Q: How can a small protein hold on to a surface where greasy helical side chains sit beside loops bearing charges and polar backbone groups? That is the problem posed by a DUF1878 family protein from Halobacillus.

The target sequence is: MEREDSYKDLHFQVHLLLNVKEMKHYPFTQMVIKHGLTEAEYLETIRLFEELEHTYEQDQEDGLIDHSPLLIHFAGMLCYKMPVEATIMAMYEENIHPSLTDRLLKLIRI

The starting design, an 82-residue minibinder, is: DDDDEERREKRRVTIENVRIILRVMYLRLLNRGGGDGSVDDIKREGRRFMREALPDEDEDEADEMADEILEEEMEKIERRRR

Modelled complex:
């Protein structure tokens, strides 16, 4: 009973923080919190972007110009809680892997 | 109630994500010269994505949703190409 109230208070306190003016600069972080990602799901998402960034850099060194496989891979592996386009936009706006996310956004919008 | 709302939201997000995947796969197929490797392969992949994302849903319904999404995206793309 007290433990249940403690979780309820924590949830309220987190939502107060989400409404602070500075959080508008962290749209990806806001999505993670609002969609209720677990730590494991968050880390998997971060790792996915890191792997894609590495692949993107390698593809550019190899002169590859068709990056649609990156988008297909990302969309197929992304946690189901996260909408693909909104997640990429939020990462771009938070300046997380901005070159990769800019490319992926352009692919979505063709 | 809350559980139904969460399930509905998961379904909505999944549909949007699968739509993006299938649209990109179809555009890539067309870009390769419109060969026959093949809408059936894309259909199979869409069904796989939907089943994996919605494991608690009926598989026949998931397959039908994936097929409908693909048909919608192909129609939109073909309309724009005319």
């Amino acid at each position: 009973m007290e433990r249940e109230d403690s979780y309820k208070d924590l949830h309220f306190q987190v939502h107060l923080l989400l409404n602070v003016k500075e959080m508008k600069h962290y749209p990806f972080t806001q999505m993670v919190i609002k969609h209720g990602l677990t730590e494991a799901e968050y880390l998997e998402t971060i790792r996915l972007f890191e792997e894609l960034e590495h692949t993107y850099e390698q593809d550019q060194e190899d002169g590859l110009i068709d990056h649609s496989p990156l988008l297909i891979h990302f969309a197929g592996m992304l946690c189901y809680k996260m909408p693909v386009e909104a997640t990429i936009m939020a990462m771009y706006e938070e300046n997380i892997h901005p070159s990769l996310t800019d490319r992926l956004l352009k692919l979505i919008r063709i | 109630d809350d559980d139904d709302e969460e399930r509905r939201e998961k379904r909505r997000v999944t549909i949007e994500n699968v739509r993006i995947i299938l649209r990109v796969m179809y555009l890539r197929l067309l870009n390769r010269g419109g060969g026959d490797g093949s809408v059936d392969d894309i259909k199979r992949e869409g069904r796989r994505f939907m089943r994996e994302a919605l494991p608690d849903e009926d598989e026949d319904e998931a397959d039908e949703m994936a097929d409908e999404i693909l048909e919608e995206e192909m129609e939109k793309i073909e309309r724009r190409r005319r």

A: Burying nonpolar surface generally helps, but any polar group that loses its water needs a new partner. All structures and outcomes here come from computer predictions, not from laboratory measurement. Each variant is compared with the template, meaning the best design so far.

Q: What does K10V, in the binder's first helix, do?

A: It ranks about level with the start, so Lys10 stays. Val10 rests against the target's Tyr80, but the starting design has no reliable placement on the target, so there are no earlier contacts to compare.

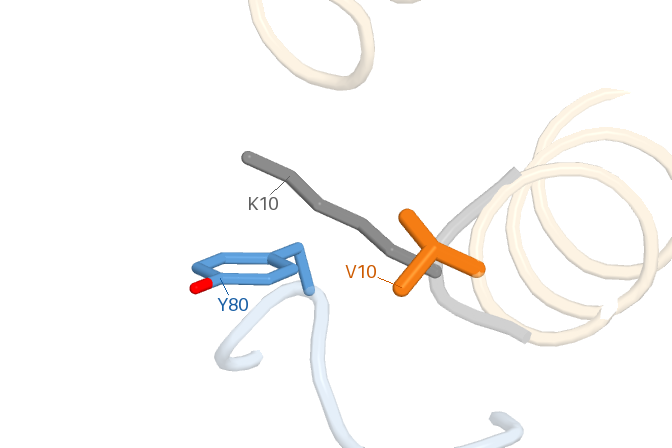
K10V is shown near the target's Tyr80, with the old side chain gray, the new one orange and target residues blue. Only one of the repeated predictions is pictured each time, with dashes for its possible hydrogen bonds; only those that persist from model to model count as bonds in the text.

Q: And R28Y, farther along that helix?

A: This variant underperforms in silico. An aromatic ring replaces a positive charge, but neither version docks convincingly, so contacts cannot explain the drop.

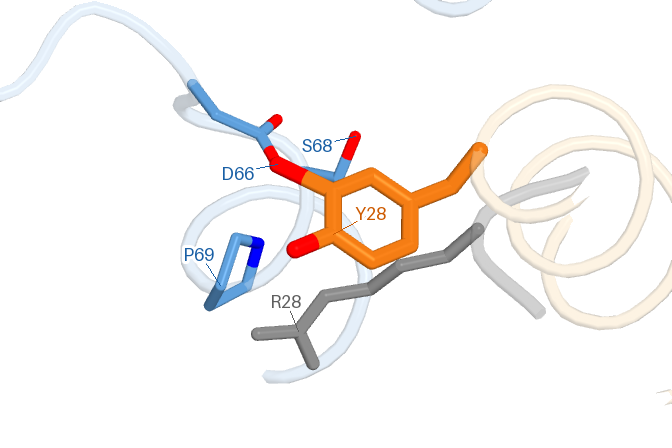
R28Y is shown with the target's Asp66, Ser68 and Pro69.

Q: What about trimming an acidic side chain with E16A?

A: The ranking is essentially unchanged, and Glu16 remains. With or without this first-helix charge, the binder's position is uncertain.

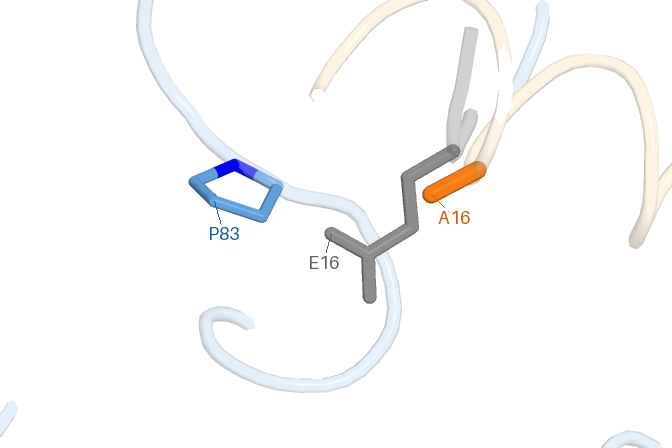
E16A is shown with the target's Pro83.

Q: How does R23F fare?

A: It is predicted to diminish binding. Phenylalanine removes a charge and hydrogen-bond donors from the first helix, though without a dependable complex the cause stays open.

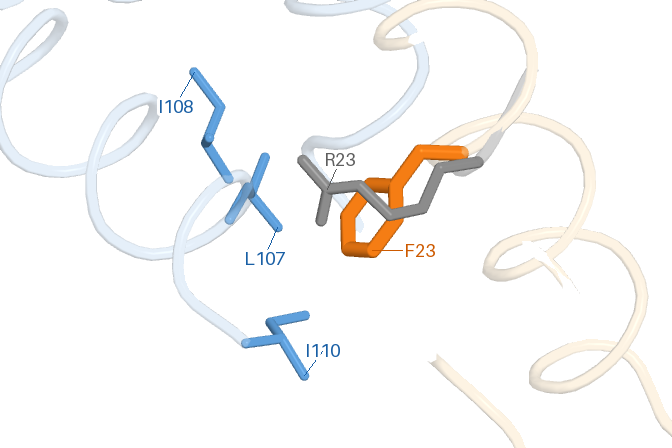
R23F is shown with the target's Leu107, Ile108 and Ile110.

Q: What happens with N17W?

A: It ranks lower than the start. A small amide on the first helix becomes a bulky indole, and the modelled arrangement remains too doubtful to interpret.

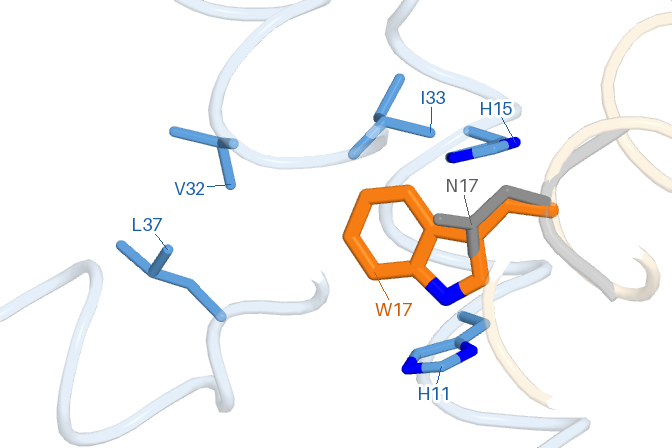
N17W is shown with the target's His11, His15, Val32, Ile33 and Leu37, the old binder laid onto the new pose.

Q: And N17E at the same position?

A: That also underperforms in silico, so Asn17 is kept. Glutamate is longer, charged and unable to donate hydrogen bonds as asparagine does, but again there are no trustworthy contacts to say which difference matters.

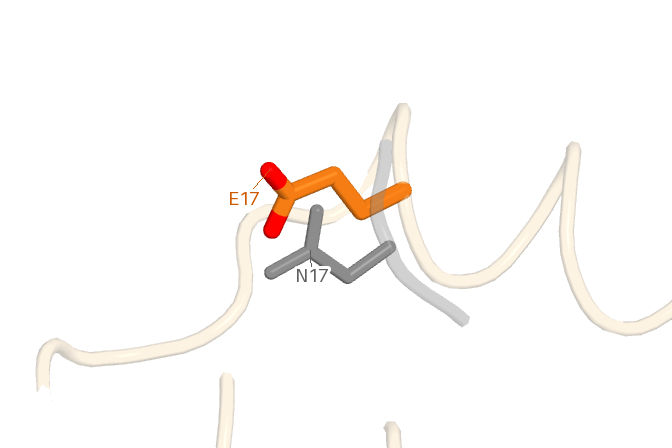
N17E is shown with the old binder laid onto the new pose and no target residue close enough to draw.

Q: What does V24T do?

A: It is predicted to boost binding greatly, and this variant becomes the template. The binder now has a defined placement, with Thr24 of its first helix nestled against the target's Ser68, Leu71 and Ile72. Threonine has nearly valine's shape but swaps a methyl group for a hydroxyl. Plausibly, the remaining methyl suits the leucine and isoleucine while the hydroxyl suits the polar edge by the serine, although no hydrogen bond is evident there.

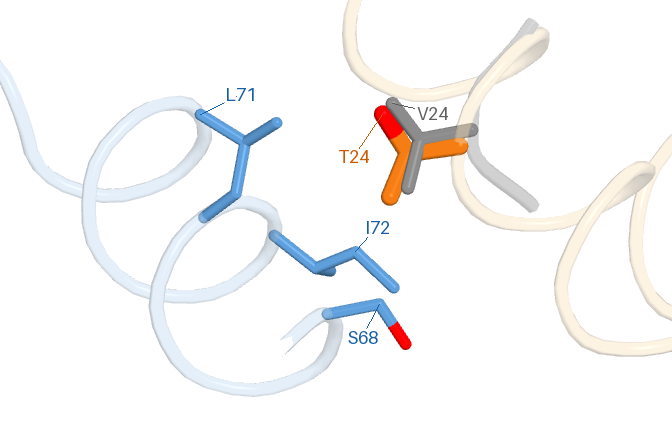
V24T is shown with the target's Ser68, Leu71 and Ile72.

Q: How about I20L, one helical turn away?

A: It ranks far lower than the template. The binder's Ile20 lies against the target's Leu71 and Val84, and leucine keeps both while also reaching Ile108. The contacts alone do not explain the loss. Isoleucine's branching close to the backbone may simply fit better, and touching more residues need not mean packing well.

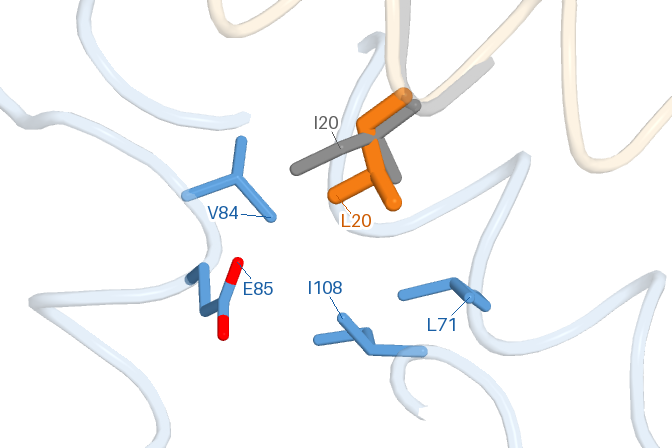
I20L is shown with the target's Leu71, Val84, Glu85 and Ile108.

Q: What comes of V13L?

A: Predicted binding diminishes sharply. Val13, on the first helix, sits against Pro83 in a target loop, and leucine touches Lys81 as well. A close approach of like charges, the binder's Glu16 and the target's Glu85, also disappears, which by itself should help. One possible reading is that the longer side chain nudges the helix out of its preferred seat.

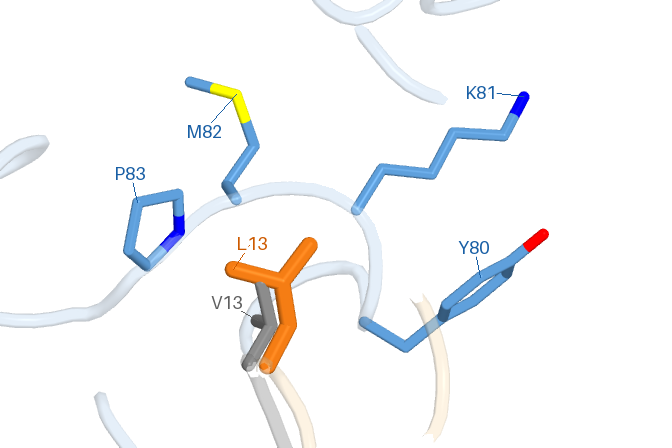
V13L is shown with the target's Tyr80, Lys81, Met82 and Pro83.

Q: And R28Q?

A: The variant underperforms in silico. In the template, Arg28 forms a salt bridge with the target's Asp66 and leans on Pro69, whereas glutamine only meets Ser68. Losing the charge pair is the likely cost.

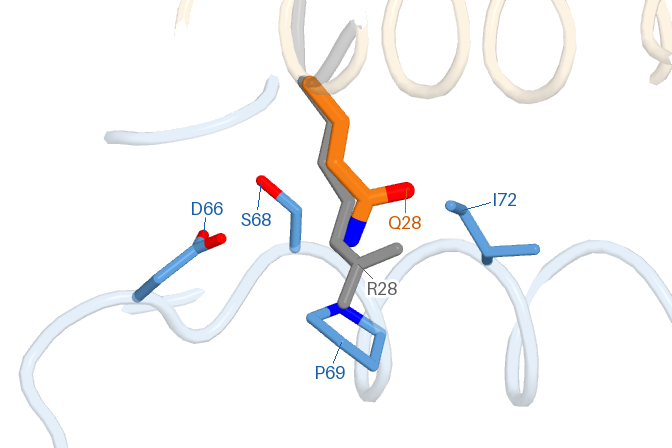
R28Q is shown with the target's Asp66, Ser68, Pro69 and Ile72.

Q: What about A53R, in the binder's second helix?

A: It outperforms the template in silico and is carried forward with V24T. Ala53 has no consistent contact with the target. Arginine reaches across to hydrogen-bond with the backbone of the target's Gly76 and Leu78 and lies against Tyr80. Backbone carbonyls near the end of a helix often lack partners, so a long hydrogen-bond donor probably suits this spot.

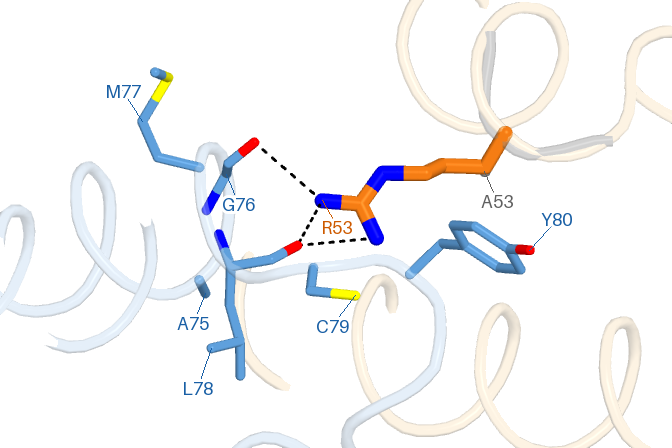
A53R is shown with the target's Ala75, Gly76, Met77, Leu78, Cys79 and Tyr80.

Q: How does T24L compare?

A: It ranks much lower, so Thr24 stays. Leucine keeps the target's Leu71 and Ile72 but gives up Ser68, which the binder's Arg28 now touches. Elsewhere, the binder's Ile20 parts from Leu71, and its Arg80 loses a hydrogen bond to the backbone of the target's Ile110. Extra bulk may shift the interface, but since the similarly sized valine also trails threonine badly, the position seems to favor polarity as well as compactness.

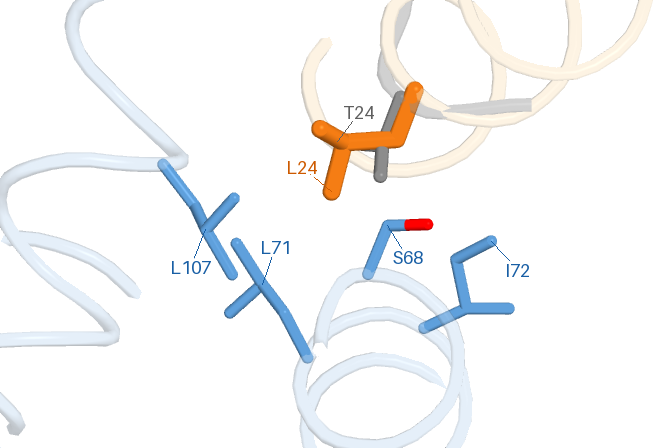
T24L is shown with the target's Ser68, Leu71, Ile72 and Leu107.

Q: What does reversing a charge with R28D do?

A: This mutation is predicted to diminish binding. The salt bridge to the target's Asp66 and the contact with Pro69 vanish, leaving aspartate against Ser68 with its negative charge close to Asp66. Tyrosine, glutamine and aspartate all fall short of arginine here, which suggests that the positive charge matters.

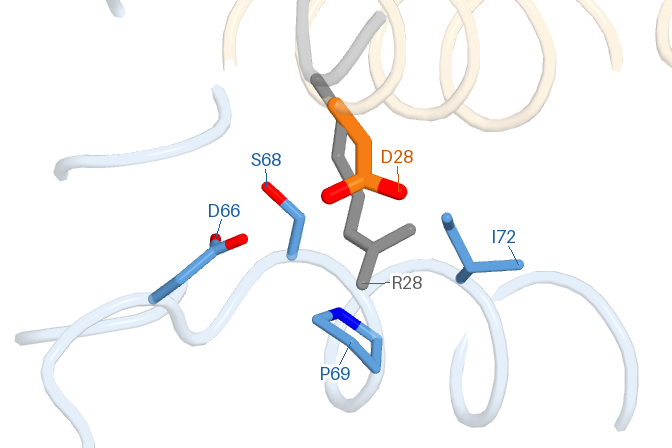
R28D is shown with the target's Asp66, Ser68, Pro69 and Ile72.

Q: And I21F, in the first helix?

A: It ranks higher and joins the template. Ile21 touches only the target's Ala75, while phenylalanine spreads over Ile72, Ala75 and Gly76. Alanine and glycine leave a shallow stretch on a helix surface, and a broad ring probably covers it more fully.

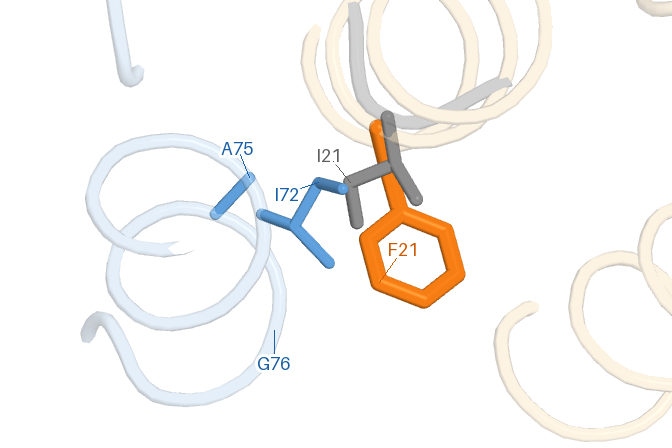
I21F is shown with the target's Ile72, Ala75 and Gly76.

Q: What is the effect of E16L?

A: Predicted binding hardly moves, and the template keeps Glu16. Either side chain only grazes the target's Pro83. Together with the neutral alanine variant, this suggests a peripheral position.

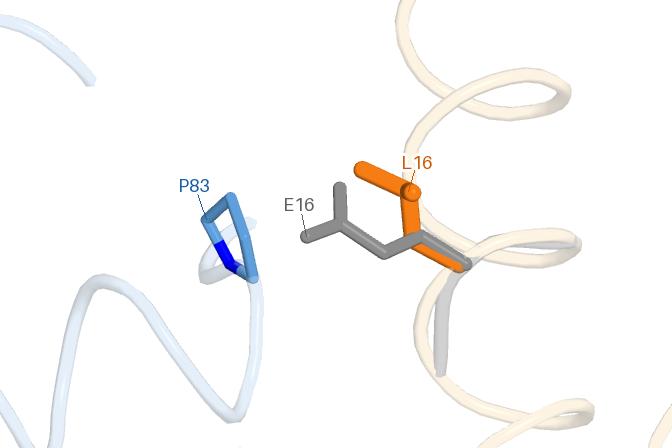
E16L is shown with the target's Pro83.

Q: What about adding a charge with L27K?

A: The two designs rank about equally, so the mutation is not adopted. Leu27, on the first helix, just brushes the target's last residue, Ile110, while lysine hydrogen-bonds to its backbone. A flexible side chain bonding to a chain end may gain little over bonding to water.

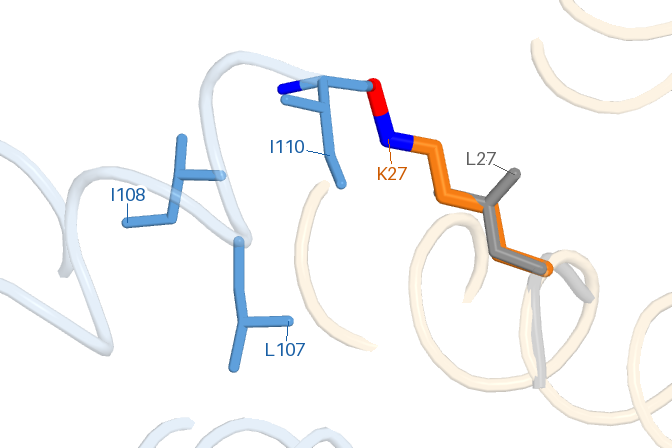
L27K is shown with the target's Leu107, Ile108 and Ile110.

Q: How does R23Y turn out?

A: It underperforms the template in silico. Arg23 hydrogen-bonds to the backbone of the target's Ile110. Tyrosine bonds instead to the backbone of Leu107 and rests on Ile108, while the binder's Phe49 gains contact with the target's Gly76. These additions apparently do not compensate. Since phenylalanine also ranks lower, arginine's reach and charge may suit the target's C-terminus better than a ring does.

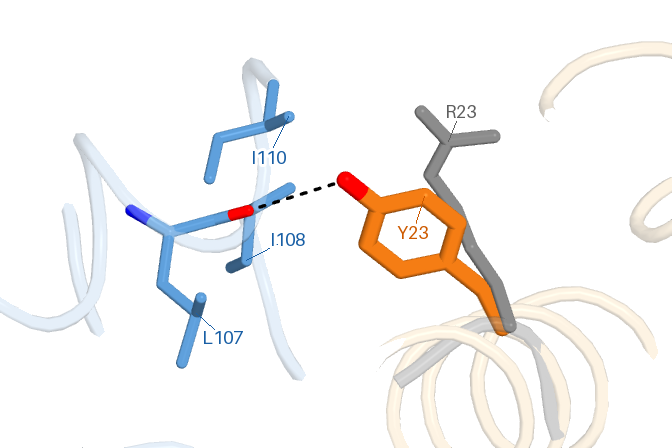
R23Y is shown with the target's Leu107, Ile108 and Ile110.

Q: And M25I?

A: It makes no appreciable difference to the ranking, and Met25 stays. Both side chains extend from the first helix to the target's Ile72, so either seems to supply enough nonpolar surface.

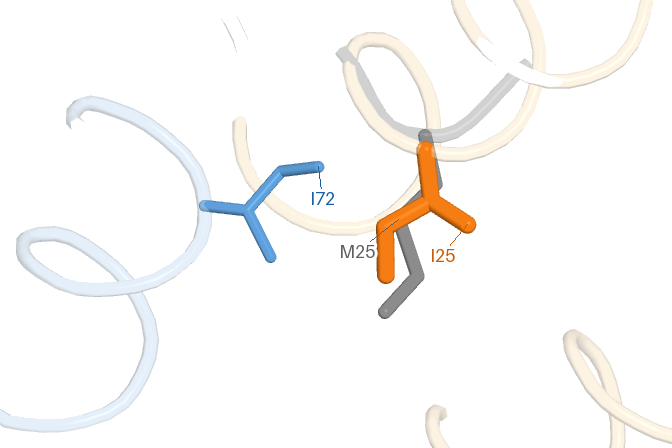
M25I is shown with the target's Ile72.

Q: Which design comes out best overall?

A: The variant carrying I21F/V24T/A53R, which ranks far higher than the start and has a confidently predicted interface.

Its sequence is: DDDDEERREKRRVTIENVRIFLRTMYLRLLNRGGGDGSVDDIKREGRRFMRERLPDEDEDEADEMADEILEEEMEKIERRRR

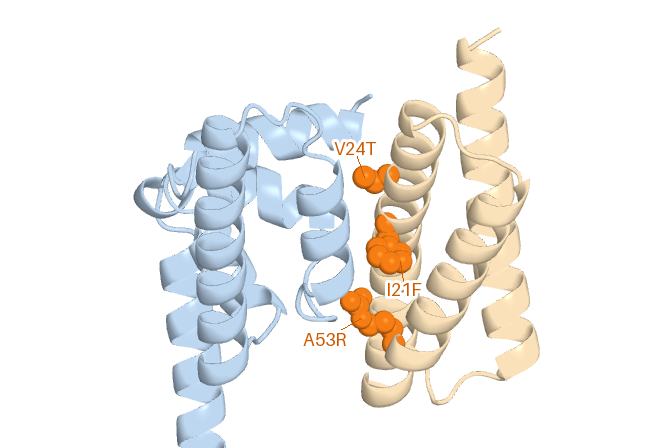
The whole final complex is shown with the target pale blue, the binder pale orange and the side chains of I21F/V24T/A53R as orange spheres.

Q: So what does this target want from a binder?

A: The predictions favor one main helix with a closely fitted, mostly nonpolar center. On the binder, that means a compact, partly polar threonine at position 24 against the target's Ser68, Leu71 and Ile72, and an aromatic ring at 21 over its Ile72, Ala75 and Gly76. Beta-branched residues are favored at 20 and 13, with isoleucine against the target's Leu71, Val84 and Ile108, and valine against its Pro83.

Around that center, they favor hydrogen-bond donors. The binder's Arg28 pairs with the target's Asp66, and the others engage the target's backbone: Asn17 at Met82 and Val84, Arg53 at Gly76 and Leu78, and both Arg23 and the third helix's Arg80 at Ile110. Binder positions 10, 16, 25 and 27 tolerate the substitutions tried, without clear gain.

The predictions argue most strongly against leucine at binder positions 13, 20 or 24, and against valine at 24. They also disfavor aromatic rings at 23, tryptophan or glutamate at 17, and giving up the positive charge at 28.